The target is a putative quinol monooxygenase from Pseudomonadota, or possibly one domain of it. The binding site combines a helical stretch with neighbouring strands, and the binder is an antibody Fv.

Target sequence: MKNFAVVATIKIELGDRAEYVSALQAHALRCSETEPGTLEFRILVPQDDPNTVMLYELYSSAEAFQAHLEGASIAQMRAETSRFKTNLSGIICEQAN

Starting design: VH: QVHLEESGGGLVKPGGSLRLSCVASGFTFSSYGMSWIRQAPGKGLEWLSYITRDSVSISNADSMKGRFTISRDNARSSLYLQVHSLRVEDTAVYYCAREEFDHKKKQYFADHWGQGTLVTVSS VL: QSALTQPPSASGTPGQRVTISCSGSSSNSWFIYIHWYQQLPGTAPKLLIYSDNNRASGVPDRFSGSRSGTSASLAISGLRSEDEADYYCAAMDNFWIETVFGTGTKVTVL

A model of the two together, with the target as the first chain:
Amino acid sequence: MKNFAVVATIKIELGDRAEYVSALQAHALRCSETEPGTLEFRILVPQDDPNTVMLYELYSSAEAFQAHLEGASIAQMRAETSRFKTNLSGIICEQAN
Amino acid sequence: QVHLEESGGGLVKPGGSLRLSCVASGFTFSSYGMSWIRQAPGKGLEWLSYITRDSVSISNADSMKGRFTISRDNARSSLYLQVHSLRVEDTAVYYCAREEFDHKKKQYFADHWGQGTLVTVSS
Amino acid sequence: QSALTQPPSASGTPGQRVTISCSGSSSNSWFIYIHWYQQLPGTAPKLLIYSDNNRASGVPDRFSGSRSGTSASLAISGLRSEDEADYYCAAMDNFWIETVFGTGTKVTVL
Repeated sequence: MKNFAVVATIKIELGDRAEYVSALQAHALRCSETEPGTLEFRILVPQDDPNTVMLYELYSSAEAFQAHLEGASIAQMRAETSRFKTNLSGIICEQAN
Repeated sequence: QVHLEESGGGLVKPGGSLRLSCVASGFTFSSYGMSWIRQAPGKGLEWLSYITRDSVSISNADSMKGRFTISRDNARSSLYLQVHSLRVEDTAVYYCAREEFDHKKKQYFADHWGQGTLVTVSS
Repeated sequence: QSALTQPPSASGTPGQRVTISCSGSSSNSWFIYIHWYQQLPGTAPKLLIYSDNNRASGVPDRFSGSRSGTSASLAISGLRSEDEADYYCAAMDNFWIETVFGTGTKVTVL
């Protein structure tokens, strides 16, 4: 019954990173207000890579992650960022502590 | 016992429209996301669209180009695909599929498919 | 080519082992789990393997799946005439909830 994490990397191929991060910040706030099983959503901006954003996401269960994927906040995020071209990769991690 | 049955296919002229239906039985329809997939004669499988269990989120392949609209009616255990401005290249068997969630790997996969309904676009 | 790539055909005689590969392009770098579908002639696709190596209910254990890096494989051991079908791999994008199917492999039993 351990939490699990998603560590994601977003490469922005078309679009302004600051605008993309602004959409992510709004999304993270909506998740914190409406998704009790989305425990953390951290947005990381690499110092030396201007076209990359990284995410650390923490979920209480597989069901919480499924709810996040199907939720209104991520749907709004997809709509707001539809003008961007991105390459997203991620790894599902068990929480060891 | 999961059963999906597509209908609404047929012969239609280019520029025409159809509404495809998929009726579900043997499971709680409102608990599952659903997809449409098509297969042109002699060709491979092409994913078209996905709708979440509560219709909150819809995802469409680029090939839809705004001409196809997925929807569902959970009270009738029914999934729909409204297809407009049909072209000869839209000729295909159209399948609906139920999307299950792998709780260990945290991803969806189509676990049950209907028999398909044929749409033929010809002048 | 943005889809998952499979050989167009494979063949074997009854009792042999047939292996089908599935490989993705660089644009699918986070597709780490592959599903496999069997399509018998004139029928709808049926799930064989989900999430690389899990057999769907009712699928014989002579069907197996594996993945190493960006390449996945379906193996059919003890090939039978009823295995003559088209086989598709698939992957799903968790963020966009979008599915990509492989190009398909026709298996012929000689």

Heavy-chain residues carry the prefix H:, light-chain residues L:, and target residues none; numbering is sequential along each chain. All structures and binding changes here are computational predictions, not experimental observations.

The site's helical part runs from A62 to S82, and its strands include F4, V6 and T86 to I92. At the start, CDR-H2 meets E70, A72 and R78, while CDR-H3 lies along A62 to E70 and reaches F4 and I92. CDR-L3 covers L69, I74, R78 and L88, and CDR-L1 touches S89. Each round alters the template, meaning the best design so far, and is compared with it.

Q: What does S to L at position L:27 do?

A: It is predicted to be neutral. This CDR-L1 serine only grazes N87, and leucine finds no lasting partner. Nearby, L:F31 settles against S89 and G90 while L:W30 leaves S89, so the loop appears to trade contacts evenly. The template stays.

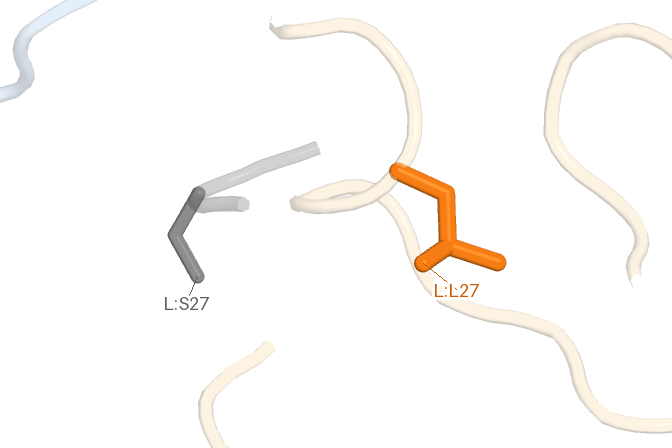
S to L at position L:27, with the old binder laid onto the new pose, the old side chain gray and the new orange; no target residue (otherwise blue) is near enough to draw. Each close-up shows one of several predicted models, with close polar atoms joined by dashes; only those that persist from model to model count as bonds in the text.

Q: How does F to Y at position H:101 fare?

A: It ranks lower. The CDR-H3 phenylalanine rests on Q66. Tyrosine keeps that contact, reaches A62 and hydrogen-bonds to its backbone, but H:H103 loses its own contact with A62. Making room for the hydroxyl may cost more than the bond returns, and phenylalanine remains.

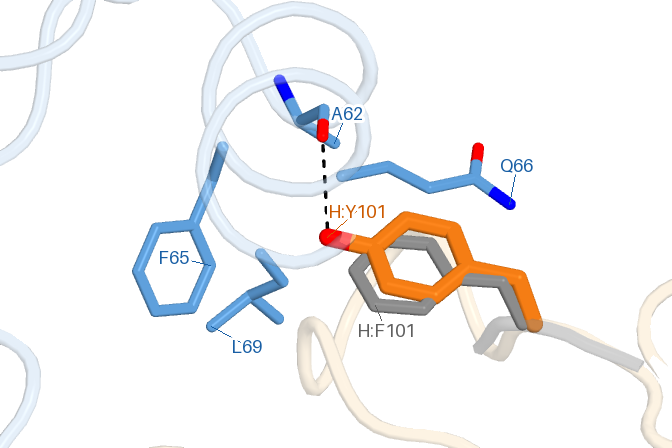
F to Y at position H:101, with A62, F65, Q66 and L69.

Q: What about W to N at position L:30?

A: The predicted ranking hardly moves. Tryptophan in CDR-L1 lies against S89, whereas the smaller, polar asparagine just skims L88, S89 and G90. The large ring apparently contributes little on this strand, though the template keeps it.

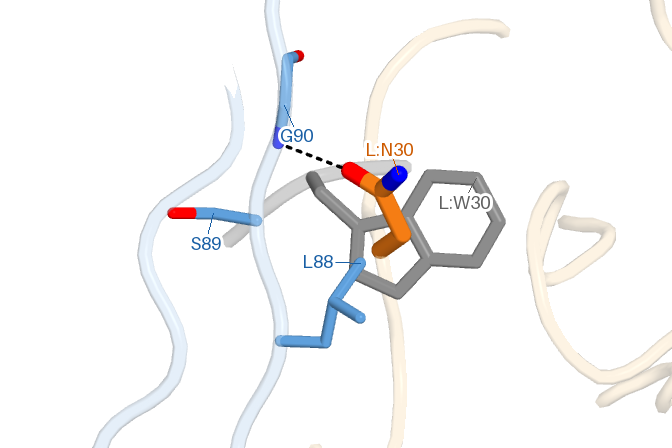
W to N at position L:30, with L88, S89 and G90.

Q: What follows from T to K at position H:52?

A: A large predicted loss. Threonine in CDR-H2 sits against E70, and with lysine the complex has no reliable pose. A positive charge might seem suited to glutamate, but H:R53 already pairs with E70, and the long side chain may not fit. The substitution is dropped.

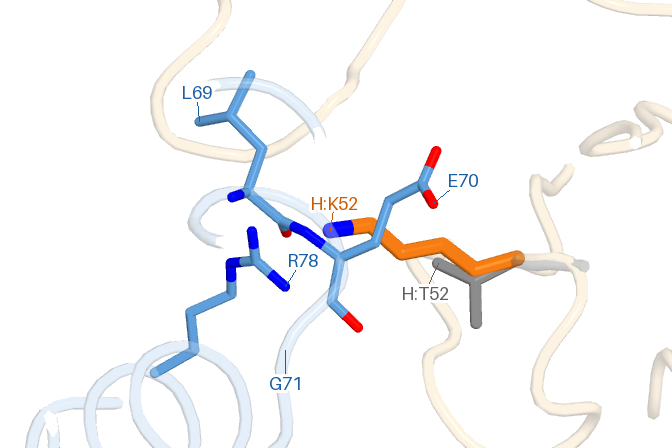
T to K at position H:52, with the variant laid onto the earlier pose beside L69, E70, G71 and R78.

Q: And T to A at position H:52?

A: This is predicted to be neutral. Alanine still touches E70, and H:S57 now does too. Together with the lysine result, this suggests that compactness matters more here than threonine's hydroxyl. The template is unchanged.

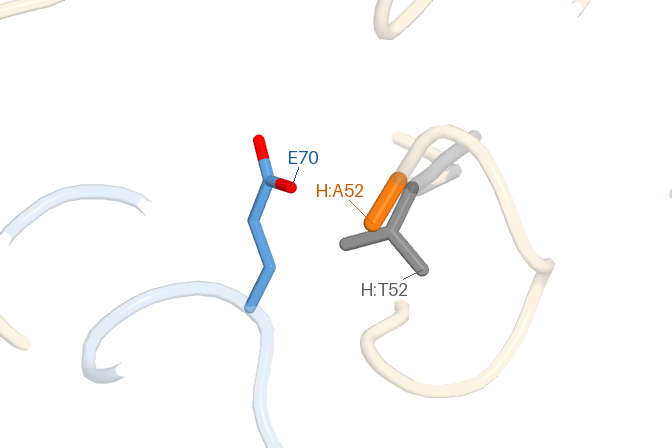
T to A at position H:52, with E70.

Q: What comes of S to A at position H:57 with H to L at position H:103?

A: The pair is superior by the score and becomes the template. In CDR-H2, alanine gives up serine's hydrogen bond to R78 and only brushes A75 and R78. In CDR-H3, leucine keeps histidine's contacts with A62 and E63 but loses the hydrogen bond to E63. Exposed hydrogen bonds compete with water and may be worth little, while leucine could suit the nonpolar surface of A62. Neither substitution can be credited alone.

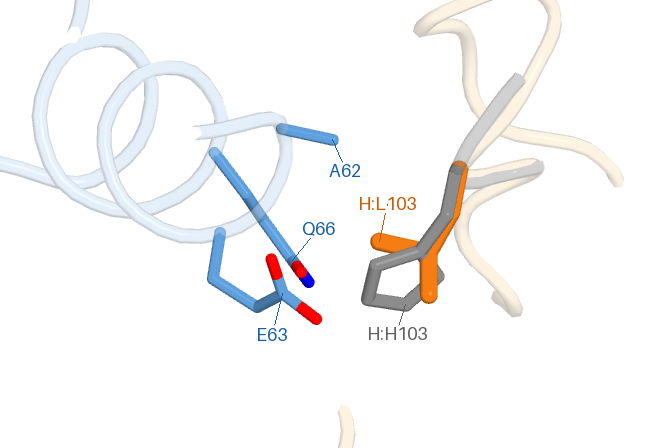
H to L at position H:103, with A62, E63 and Q66.

Q: What is the effect of N to L at position L:94?

A: It is expected to help, and it is carried forward. Asparagine in CDR-L3 lies against L69, while leucine meets F65. H:Y108 loses its contact with Q66. The likely benefit is that a hydrocarbon side chain replaces a polar amide beside a hydrophobic patch.

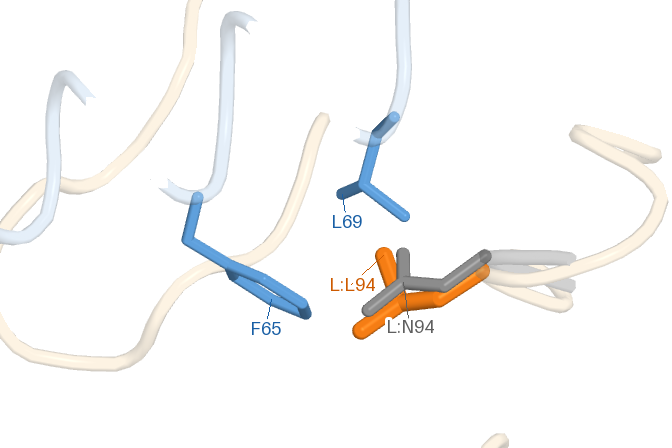
N to L at position L:94, with F65 and L69.

Q: How do L to W at position H:103 and W to Y at position L:96 fare together?

A: They rank far lower and are discarded. Tryptophan adds Q66 to leucine's contacts with A62 and E63. In CDR-L3, tyrosine stays on R78 and hydrogen-bonds to T86, but lacks the old contact with S82. L:F95 also comes away from R78. Either crowding in CDR-H3 or a looser fit around R78 could be responsible.

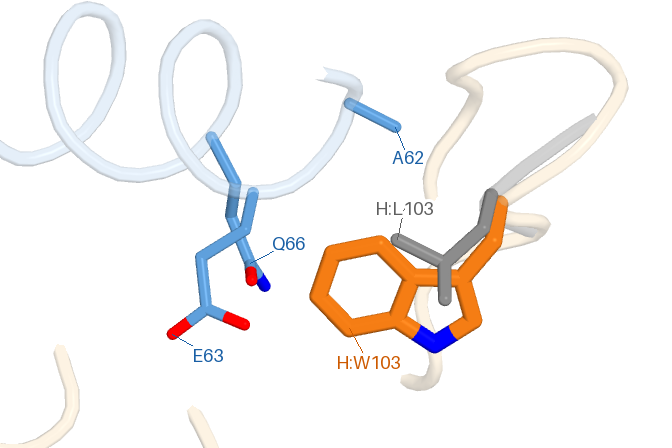
L to W at position H:103, with A62, E63 and Q66.

Q: What about K to P at position H:105 with Y to H at position H:108?

A: The combination is predicted to be strongly deleterious, and the template stands. Lysine only grazes I92, but tyrosine lies against E70 and hydrogen-bonds to it. The variant cannot be placed with confidence. Proline may distort CDR-H3, or the shorter histidine may fall short of E70; the round cannot separate these.

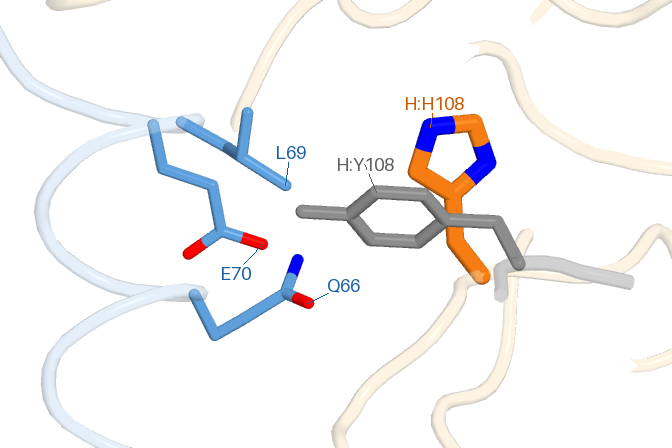
Y to H at position H:108, with Q66, L69 and E70.

Q: What does V to I at position H:56 change?

A: Very little by the score. Valine in CDR-H2 covers G71 and A72, whereas isoleucine keeps only A72, and elsewhere L:W30 reaches A8. Either branched hydrophobic residue seems acceptable here, and valine stays.

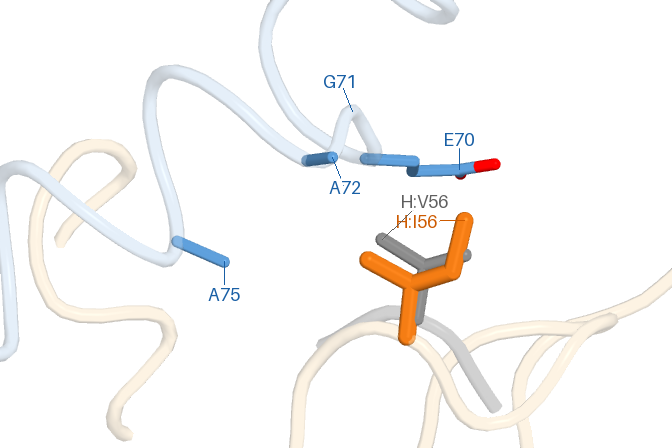
V to I at position H:56, with E70, G71, A72 and A75.

Q: What results from F to T at position H:101 with F to M at position L:95?

A: A large predicted loss, so neither is kept. In the template, H:F101 rests on Q66, while L:F95 nestles among I74, R78 and L88 and forms a backbone hydrogen bond to R78. No dependable pose emerges for the variant. Small threonine and flexible methionine may fail to replace the broad, rigid rings, though the share of each is unknown.

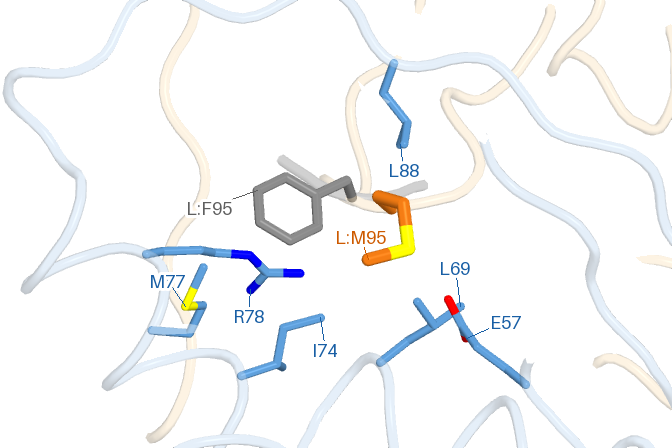
F to M at position L:95, with L69, I74, M77, R78 and L88.

Q: How does L to G at position H:103 combine with L to F at position L:94?

A: The pair is far inferior by the score and is set aside. Glycine loses E63 and scarcely reaches A62. Phenylalanine loses leucine's contact with F65 and only skims L69 and R78. New contacts from H:F101 to A62 and H:Y108 to Q66 apparently cannot make up for the loss of close nonpolar contact at these positions.

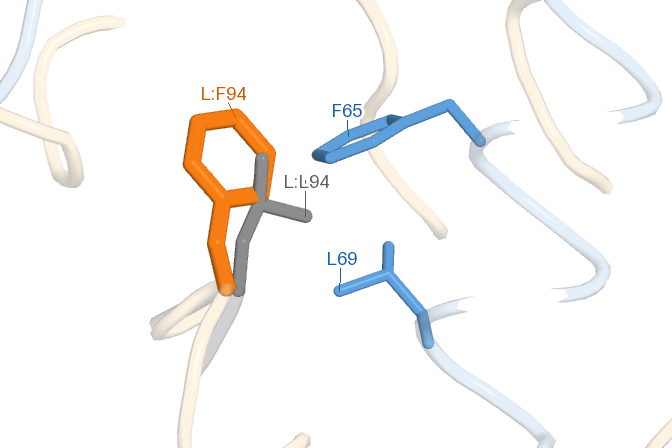
L to F at position L:94, with F65 and L69.

Q: What do N to S at position L:28 and W to L at position L:96 do?

A: Together they are expected to hurt, and the template holds. Asparagine in CDR-L1 has no stable partner, while serine hydrogen-bonds to the L88 backbone. Tryptophan spans R78 and S82, but leucine merely brushes R78. Losing a flat ring beside arginine plausibly outweighs the new bond, although the substitutions are not tested separately.

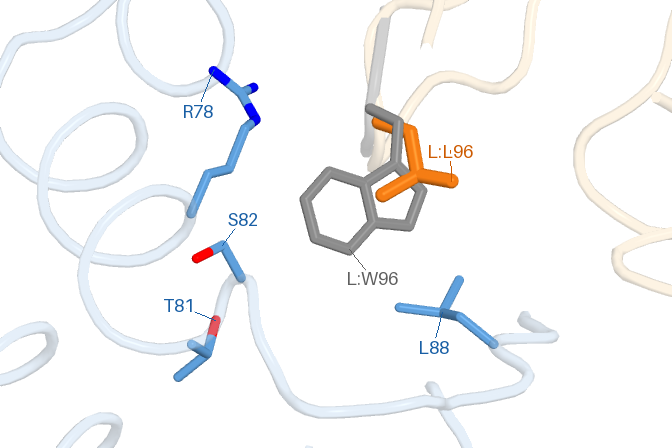
W to L at position L:96, with R78, T81, S82 and L88.

Q: What about R to H at position H:53 with F to Y at position H:101?

A: This ranks far lower and is not adopted. Arginine forms a salt bridge with E70 and phenylalanine contacts Q66, but the variant has no trustworthy pose. The tyrosine ranks lower by itself on an earlier template. Histidine, shorter than arginine and mostly uncharged, probably adds to the damage by giving up the salt bridge.

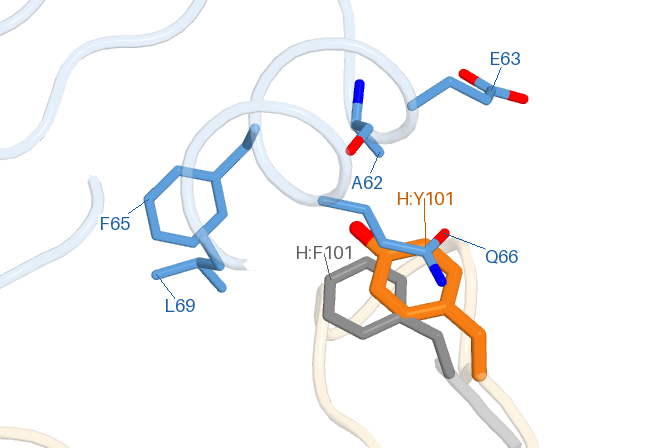
F to Y at position H:101, with the variant laid onto the earlier pose beside A62, E63, F65, Q66 and L69.

Q: What is the effect of I to L at position L:97?

A: It is predicted to be beneficial, and it joins the template. Both isomers lie against R78 from CDR-L3, so the contacts do not explain the gain. Leucine branches farther from the backbone, which might suit the loop or the arginine's aliphatic stem better.

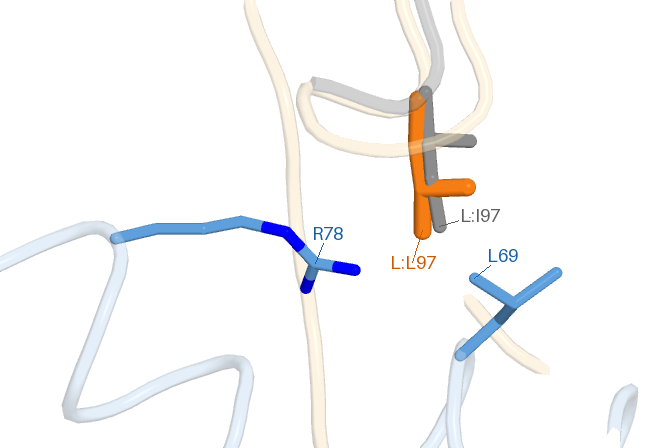
I to L at position L:97, with L69 and R78.

Q: How does S to A at position L:29 fare?

A: It ranks about level with the template, which is retained. Serine in CDR-L1 lightly touches N87 and L88, and alanine makes no persistent contact. The hydroxyl seems dispensable at this edge of the interface.

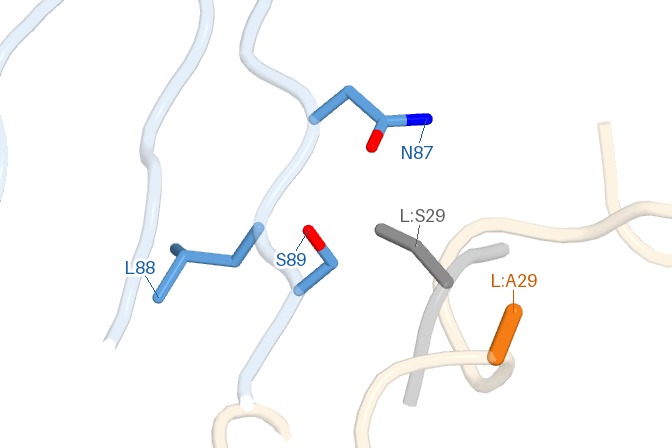
S to A at position L:29, with N87, L88 and S89.

Q: What comes of F to W at position H:101 with F to L at position L:95?

A: A predicted loss, and both phenylalanines remain. Tryptophan extends from Q66 to F65 and L69, while H:Y108 shifts from L69 to Q66. Leucine keeps L88 and the backbone hydrogen bond to R78, but loses the ring's close fit against I74, M77 and R78. L:W30 also leaves S89. An underfilled pocket is one plausible cause, and displacement of H:Y108 is another.

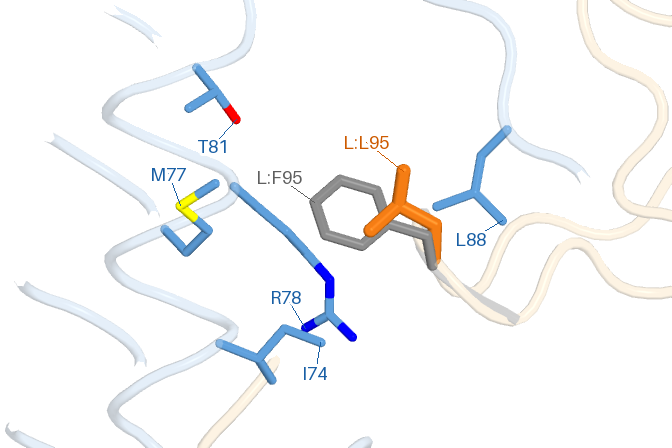
F to L at position L:95, with I74, M77, R78, T81 and L88.

Q: What follows from R to T at position H:53 with L to P at position L:97?

A: The pair is predicted to be strongly deleterious and is rejected. Threonine loses the E70 salt bridge and finds no steady partner, while proline only grazes L69 and R78, giving up leucine's closer contact with R78. The pose shifts: L:L94 moves from F65 to I92, L:W96 replaces L:F95 at I74, H:A57 meets E70, and L:W30 leaves G90. The lost charge pair, a constrained CDR-L3, or both may unseat the binder.

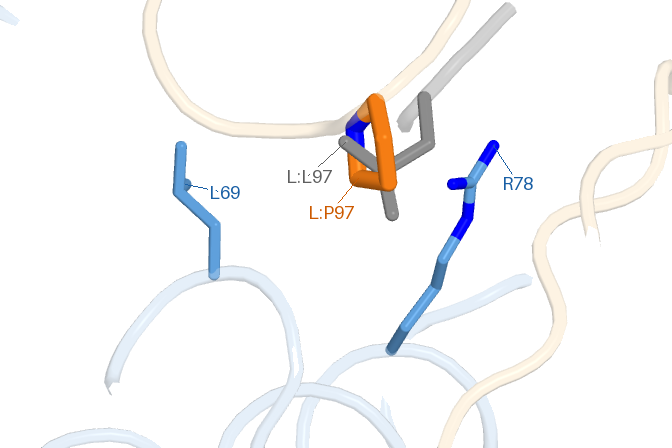
L to P at position L:97, with L69 and R78.

The best design overall carries S to A at position H:57, H to L at position H:103, N to L at position L:94 and I to L at position L:97. It ranks far higher than the start, and its interface is predicted with confidence.

Final design: VH: QVHLEESGGGLVKPGGSLRLSCVASGFTFSSYGMSWIRQAPGKGLEWLSYITRDSVAISNADSMKGRFTISRDNARSSLYLQVHSLRVEDTAVYYCAREEFDLKKKQYFADHWGQGTLVTVSS VL: QSALTQPPSASGTPGQRVTISCSGSSSNSWFIYIHWYQQLPGTAPKLLIYSDNNRASGVPDRFSGSRSGTSASLAISGLRSEDEADYYCAAMDLFWLETVFGTGTKVTVL

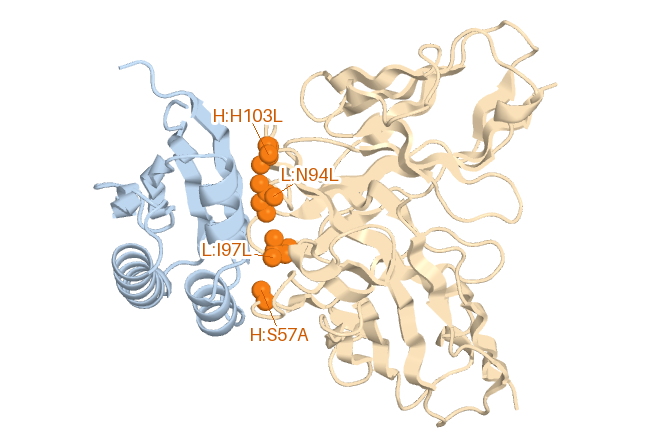
The final complex, with the target pale blue, the binder pale orange and the side chains that differ from the start as orange spheres.

What does this target want from a binder? The predictions favor close nonpolar contact along the helical face, with polar partners for E70. That glutamate takes a salt bridge from H:R53 and a hydrogen bond from H:Y108, with a compact residue such as threonine or alanine at H:52. Valine or isoleucine at H:56 covers A72.

Leucine is favored at L:94, against F65 and L69, and at L:97, against R78. Leucine at H:103 covers A62 and E63, although its predicted gain is shared with alanine at H:57. The best design keeps aromatic rings at H:F101 on Q66, L:F95 among I74, M77, R78 and L88, and L:W96 across R78 and S82. H:K106, never varied, reaches F4, A62, F65 and I92. CDR-L1 makes backbone hydrogen bonds to N87 through L:S26 and L:S27, and appears tolerant of the single substitutions tried.

The predictions argue against lysine at H:52 and tyrosine at H:101. With less certainty, because the evidence comes from paired substitutions, they also disfavor removing H:R53 or H:Y108, shrinking the CDR-L3 rings, replacing the favored leucines with much larger or smaller residues, and placing proline in CDR-H3 or CDR-L3. An added hydrogen bond is not by itself a sign of better predicted binding here, especially when existing close contacts are lost.